Side-chain edits in a minibinder for shikimate kinase

The target is shikimate kinase from Gemmatimonadota.

Target sequence: MTATFRTSQPVSPIDANKPHVVLVGLPGAGKTVVGEGVGRSLGRAFLDLDREIERREGMPVAQIFGERGEHSFRTLETQLTQELREVGGMILSPGGGWIVQPGNVELLRPPARIIYLRVRPETAIQRLGAERASRPLLVRPDPLAELKRLYESRRAAFETADVTIDTERKTVAQVIINVVDLVRREGAA

Starting binder sequence: MKHLKKQLAEIKEIGGEEVDLLFLEYALDFAEREGSKLTEEELDEEVAKEHEPFLIFAKKEAEKRQ

Computed backbone of the complex, before any changes:
Amino acid sequence: MTATFRTSQPVSPIDANKPHVVLVGLPGAGKTVVGEGVGRSLGRAFLDLDREIERREGMPVAQIFGERGEHSFRTLETQLTQELREVGGMILSPGGGWIVQPGNVELLRPPARIIYLRVRPETAIQRLGAERASRPLLVRPDPLAELKRLYESRRAAFETADVTIDTERKTVAQVIINVVDLVRREGAA
Amino acid sequence: MKHLKKQLAEIKEIGGEEVDLLFLEYALDFAEREGSKLTEEELDEEVAKEHEPFLIFAKKEAEKRQ
Repeated sequence: MTATFRTSQPVSPIDANKPHVVLVGLPGAGKTVVGEGVGRSLGRAFLDLDREIERREGMPVAQIFGERGEHSFRTLETQLTQELREVGGMILSPGGGWIVQPGNVELLRPPARIIYLRVRPETAIQRLGAERASRPLLVRPDPLAELKRLYESRRAAFETADVTIDTERKTVAQVIINVVDLVRREGAA
Repeated sequence: MKHLKKQLAEIKEIGGEEVDLLFLEYALDFAEREGSKLTEEELDEEVAKEHEPFLIFAKKEAEKRQ
């Protein structure tokens, strides 16, 4: 086992009974806060893939794009995904492009489980606003239209997930419980 | 707000719709990840730091469309 990840909890060895859980969804779906909460509840490491790439490269993702191009970033993304095959049991939050990049899902699944945290753009913009995260939209002429544009570019890929959890009218705590219950039920089966 | 608006418009103008979509997704994911830890002003500053590198990317992508 040569892979090293910076996490707040220990990374488990490969274990067929503890597959990775990958959370995907639109900005505003709660991937990070849900992933952290699921990790805490299950005693499993949480990893944000974009942040790990930034840590390893010593620069922000935008700088990787500017200096080395999108292809270089996607290569780093896939290399990290390949390394994740050497460990198990993590809760993973990839960047938005991860699921549309051919091969990434197949590197982990099986046994990884891809969970789509579904949210409508109208709801996502409200959640982003509540978290003070909507400013990149608010400076645009039609913020909701921009988020809908992003949603349409990603929706088909999200819908290839193994499980969809509809987050409408649910709190973060309720979504965390739903994911934890799903993971525990699958482990018992 | 006014400074960030100009920066984002520049990326879209030079790089086009696809580059703008990439930056929008990145910026929203970043803001969601970090927003609870930062003031609005600090968040604006952090997003603004990413403008120049992504503008370089936007220019390179525009050149490829020739």

Every structure here, and every gain, loss or lack of change, is computed rather than measured.

The first candidate, p.Phe57Tyr, is predicted to leave stability about unchanged, so the starting binder remains the template, the best design so far. In binder helix 3, Phe57 rests against target Phe65 and Glu70. Tyrosine keeps these contacts, reaches target Gly69 and hydrogen-bonds to Glu70, without evident benefit.

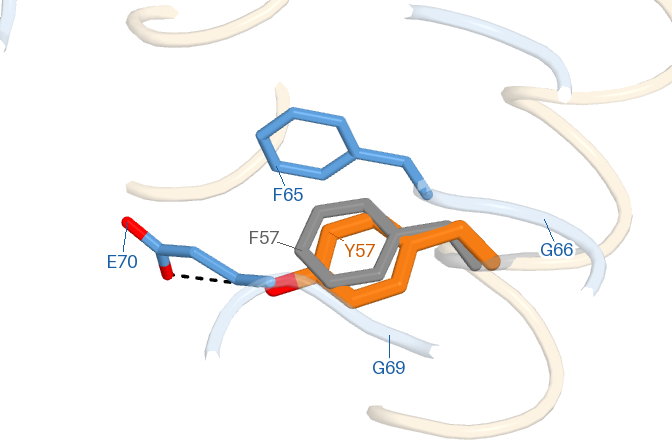
The p.Phe57Tyr site, with the old side chain gray, the new one orange, and target Phe65, Gly69 and Glu70 blue. Throughout, dashed lines are the polar contacts of just the one model drawn; the description keeps to bonds found in a majority of the models.

The combination p.Glu17Gln/p.Glu25Ser/p.Glu40Tyr is expected to hurt. In binder helix 2, Glu17 loses its salt bridge to target Arg149, while Glu25 trades its bridge to target Arg154 for a hydrogen bond and loses target Gly96. Tyr40, in helix 3, gains contact with target Arg132. The lost charge pairs are a plausible cause, though no edit is isolated.

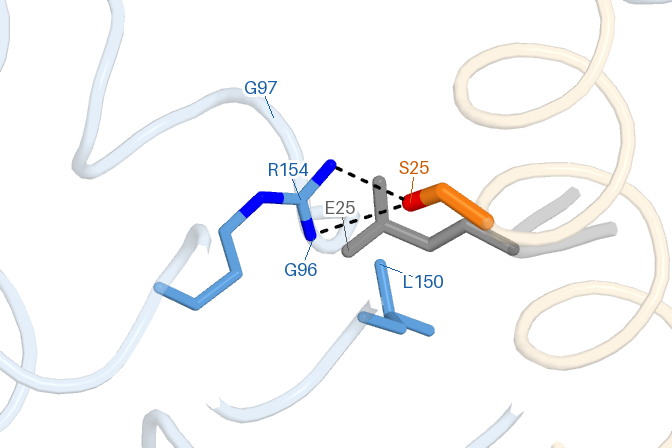
The p.Glu25Ser site beside target Gly96, Leu150 and Arg154.

On its own, p.Glu17Asn is predicted to destabilize the complex greatly. The template's glutamate pairs with target Arg149, and asparagine is shorter and uncharged. The candidate cannot be placed reliably on the target, so blaming the missing salt bridge is an inference.

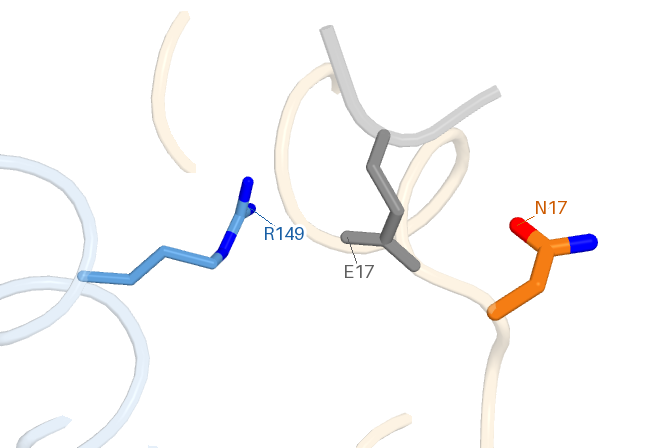
The p.Glu17Asn edit overlaid on the template's pose, near target Arg149.

The edit p.Leu28Ile is expected to hurt badly. Leu28, in binder helix 2, nestles against target Pro27, Pro136 and Leu137, but the isoleucine version has no dependable binding arrangement. Isoleucine is similarly hydrophobic yet branches closer to the backbone, suggesting that shape matters here.

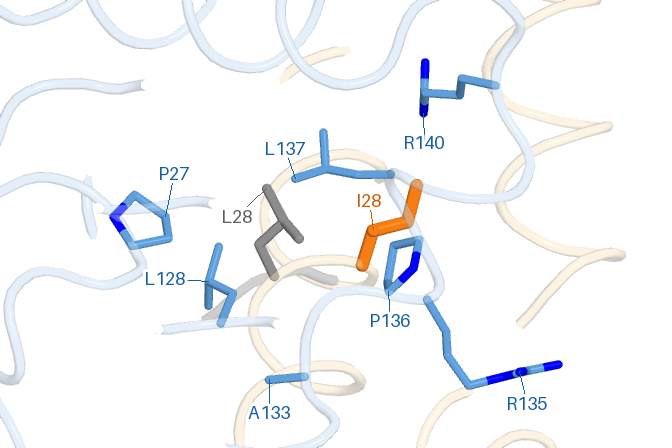
The p.Leu28Ile edit overlaid on the template's pose, among target Pro27, Pro136 and Leu137.

With p.Pro53Tyr, the complex is predicted to be greatly stabilized, and this candidate becomes the template. Both residues lie against target Ala62 and Gln63, so the contact partners do not explain the gain. Removing proline may steady binder helix 3, and the aromatic ring may cover this surface more fully.

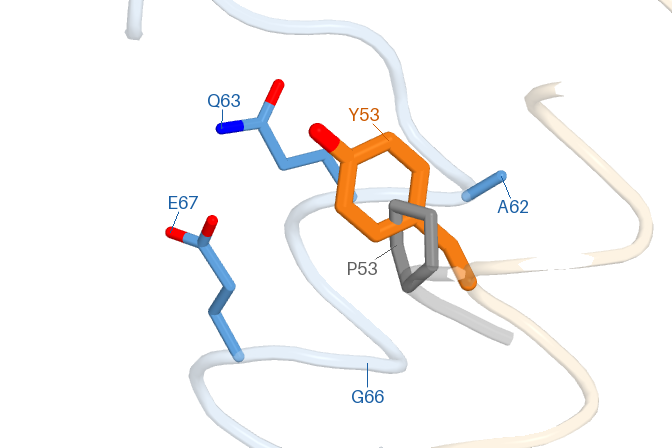
The p.Pro53Tyr site with target Ala62 and Gln63.

The pair p.Glu34Asp/p.Phe57Arg is predicted to be strongly destabilizing. In binder helix 2, Asp34 preserves the salt bridge to target Arg51. Binder Arg57 touches target Phe65 and Gly69 but no longer Glu70, despite their opposite charges. Since tyrosine is tolerated here, losing the aromatic ring may be responsible, although the shorter acid could contribute.

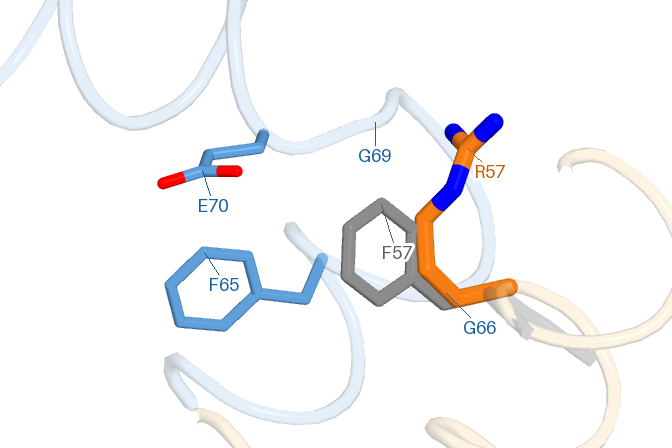
The p.Phe57Arg site with target Phe65, Gly69 and Glu70.

Together, p.Glu32Ile/p.Tyr53Thr/p.Ile56Met are expected to hurt severely. In binder helix 2, Ile32 replaces hydrogen bonds to the backbone of target Gly28 and Gly30 with nonpolar contacts at Pro27, Leu128 and Ala133. In helix 3, Thr53 loses target Ala62 and Met56 adds target Glu67. Binder Asp29 and Arg33 also lose salt bridges. The new packing probably cannot repay these losses, but the edits' shares are unknown.

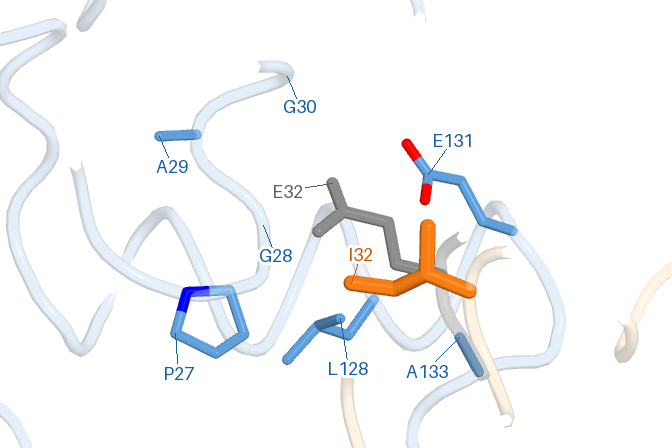
The p.Glu32Ile site with target Pro27, Gly28, Gly30, Leu128 and Ala133.

Little change is predicted for p.Leu4Val, which is not carried forward. In binder helix 1, either side chain meets target Val139, so the smaller hydrophobic residue appears sufficient.

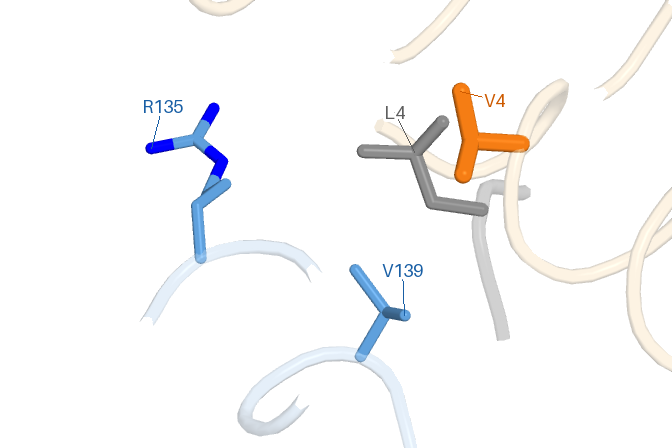
The p.Leu4Val site near target Arg135 and Val139.

The candidate p.Lys5Gly/p.Tyr26Lys/p.Val47Phe is predicted to stabilize the complex and becomes the template. In binder helix 2, Tyr26 lies against target Val61 and Ala62. Lysine instead runs along target Val61, Phe65 and Phe73, forming a salt bridge with Asp50 and a hydrogen bond to the Gly96 backbone. Its hydrocarbon stem and charged tip seem suited to this mixed site, despite target Arg74 nearby. Phe47 in helix 3 gains target Arg135, Pro136 and Val139, while Gly5 in helix 1 nearly loses Val139. The credit belongs to the set.

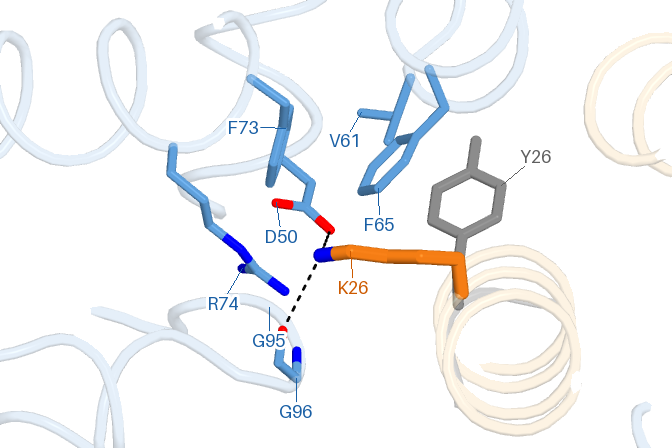
The p.Tyr26Lys site among target Asp50, Val61, Phe65, Phe73, Arg74 and Gly96.

Introducing p.Leu24Asp/p.Ser36Glu, both in binder helix 2, is expected to hurt. Leu24 fits against target Pro136, Leu137, Arg140 and Glu146. Aspartate forms salt bridges with target Arg140 and Arg149, but surrenders that packing and sits near the negative Glu146. Binder position 36 only grazes target Arg132 either way. The new charge pairs seem a poor exchange for hydrophobic contact.

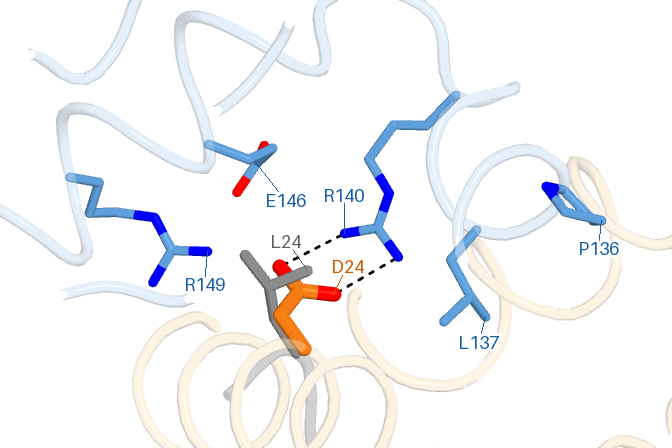
The p.Leu24Asp site with target Pro136, Leu137, Arg140, Glu146 and Arg149.

For p.Leu22Lys/p.Phe23Ser, a large destabilization is predicted. In binder helix 2, Leu22 merely brushes target Phe65, Glu70 and Arg74, as Phe23 does target Arg140. The candidate's placement is uncertain, and such light contacts explain little. These hydrophobic residues may instead support the binder's own fold.

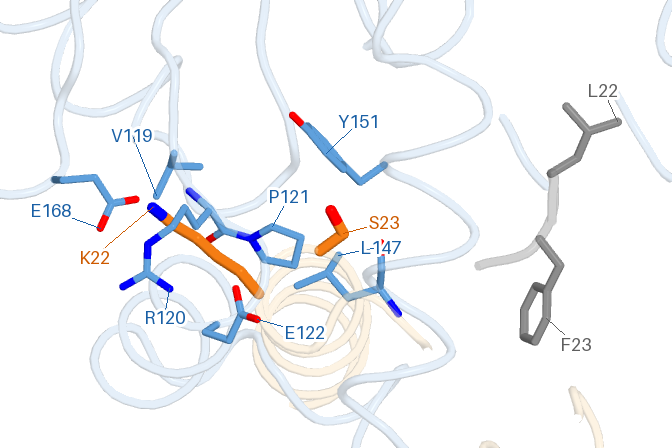
The p.Leu22Lys/p.Phe23Ser edits overlaid on the template's pose, with target residues including Val119, Leu147 and Tyr151.

The set p.Glu17Ser/p.Asp29Leu/p.Lys60Tyr is predicted to destabilize the complex sharply. Binder Ser17 hydrogen-bonds to target Arg149 but cannot form the salt bridge. Leu29, in helix 2, meets target Pro27 and Gly95, while binder positions 29 and 26 both lose hydrogen bonds to target Gly96. Tyr60, in helix 3, gives up lysine's bonds to the backbone of target Gly66 and Glu67. Any of these polar losses could matter.

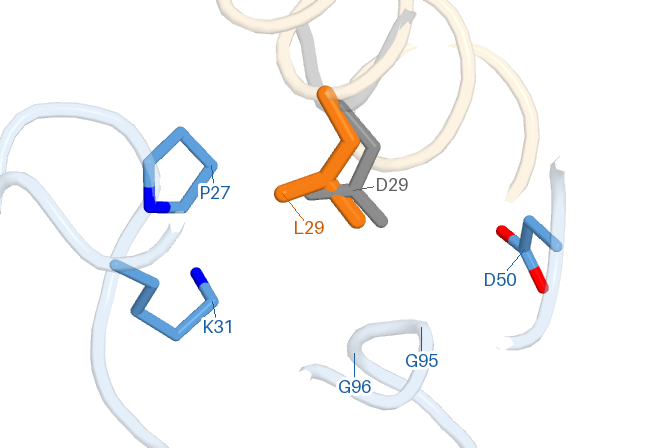
The p.Asp29Leu site with target Pro27, Asp50, Gly95 and Gly96.

The edits p.Asp20Met/p.Glu50Ile are expected to help, and both enter the template. Asp20, in binder helix 2, bridges to target Arg140 and Arg149 but lies near the like-charged Glu146. Methionine instead leans on target Pro141 and Glu146. Ile50, in helix 3, keeps contact with target Ala62, and binder helix 1 picks up target Pro141 and Pro143. Reduced repulsion and more nonpolar contact may outweigh the lost bridges, though neither edit is tested alone.

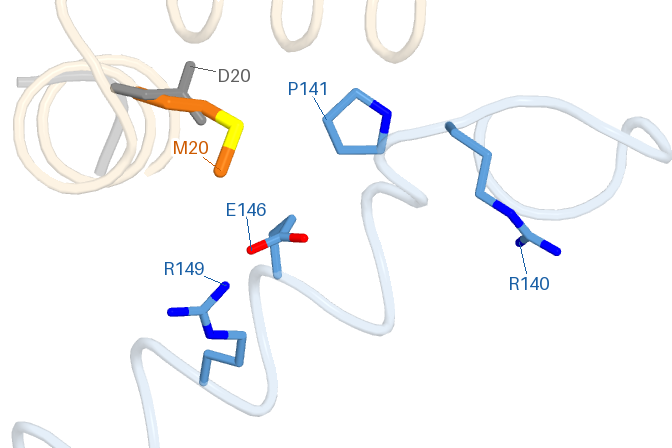
The p.Asp20Met site with target Arg140, Pro141, Glu146 and Arg149.

An essentially neutral effect is predicted for p.Glu32Asn, and the template stays. Binder Glu32 now hydrogen-bonds along the target backbone from Gly28 to Lys31 and pairs with the Lys31 side chain. Asparagine retains only the bond to Gly28, suggesting that a polar group suffices without the charge.

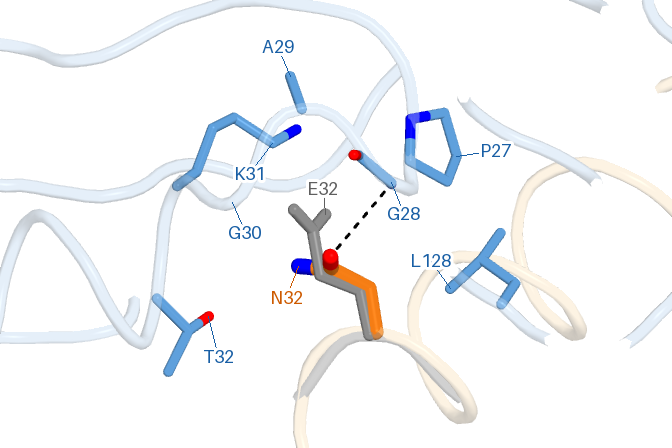
The p.Glu32Asn site beside target Gly28, Ala29, Gly30 and Lys31.

The candidate p.Met1Leu/p.Tyr53Val is predicted to destabilize the complex. At the binder's amino terminus, Leu1 keeps target Ala130 but loses Leu128. Binder Val53 still touches target Ala62 and Gln63, but lacks the hydrogen bond to Gln63 that tyrosine makes in this template. Binder Lys26 and Ile56 also shed contacts. Tyrosine may therefore offer more than the absence of proline, although the terminal edit clouds the comparison.

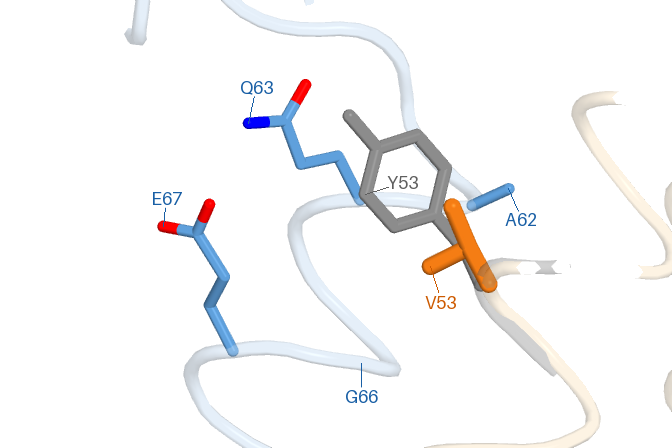
The p.Tyr53Val site with target Ala62 and Gln63.

The best design overall carries p.Lys5Gly/p.Asp20Met/p.Tyr26Lys/p.Val47Phe/p.Glu50Ile/p.Pro53Tyr. It is predicted to form a far more stable complex than the starting binder, with a confidently modelled interface.

Final binder sequence: MKHLGKQLAEIKEIGGEEVMLLFLEKALDFAEREGSKLTEEELDEEFAKIHEYFLIFAKKEAEKRQ

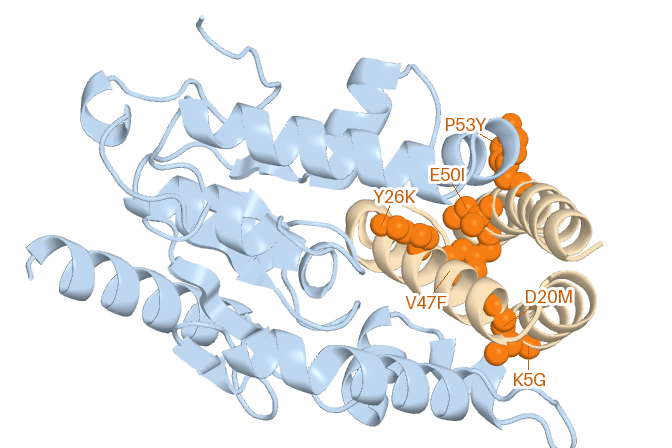
The final complex, with the target pale blue, the binder pale orange and side chains that differ from the start as orange spheres.

The predictions favor a binder whose helix 2 combines well-placed charges with fitted hydrophobic side chains. Glutamates at binder positions 17 and 25 pair with target Arg149 and Arg154, and lysine at 26 reaches target Asp50. Polar groups at 29 and 32 engage the target backbone around Gly96 and Gly28, while methionine at 20 and leucines at 24 and 28 supply packing. On helix 3, the favored pattern is aromatic rings at 53 and 57, isoleucine at 50 and lysine at 60, covering the target from Ala62 to Glu70. Single edits support the preferences at 17, 28 and 53 most directly; the rest lean largely on combined edits. The predictions argue against removing the charge at 17, isoleucine at 28 and proline at 53, and more tentatively against making positions 22 to 24 polar or positions 29 and 32 hydrophobic.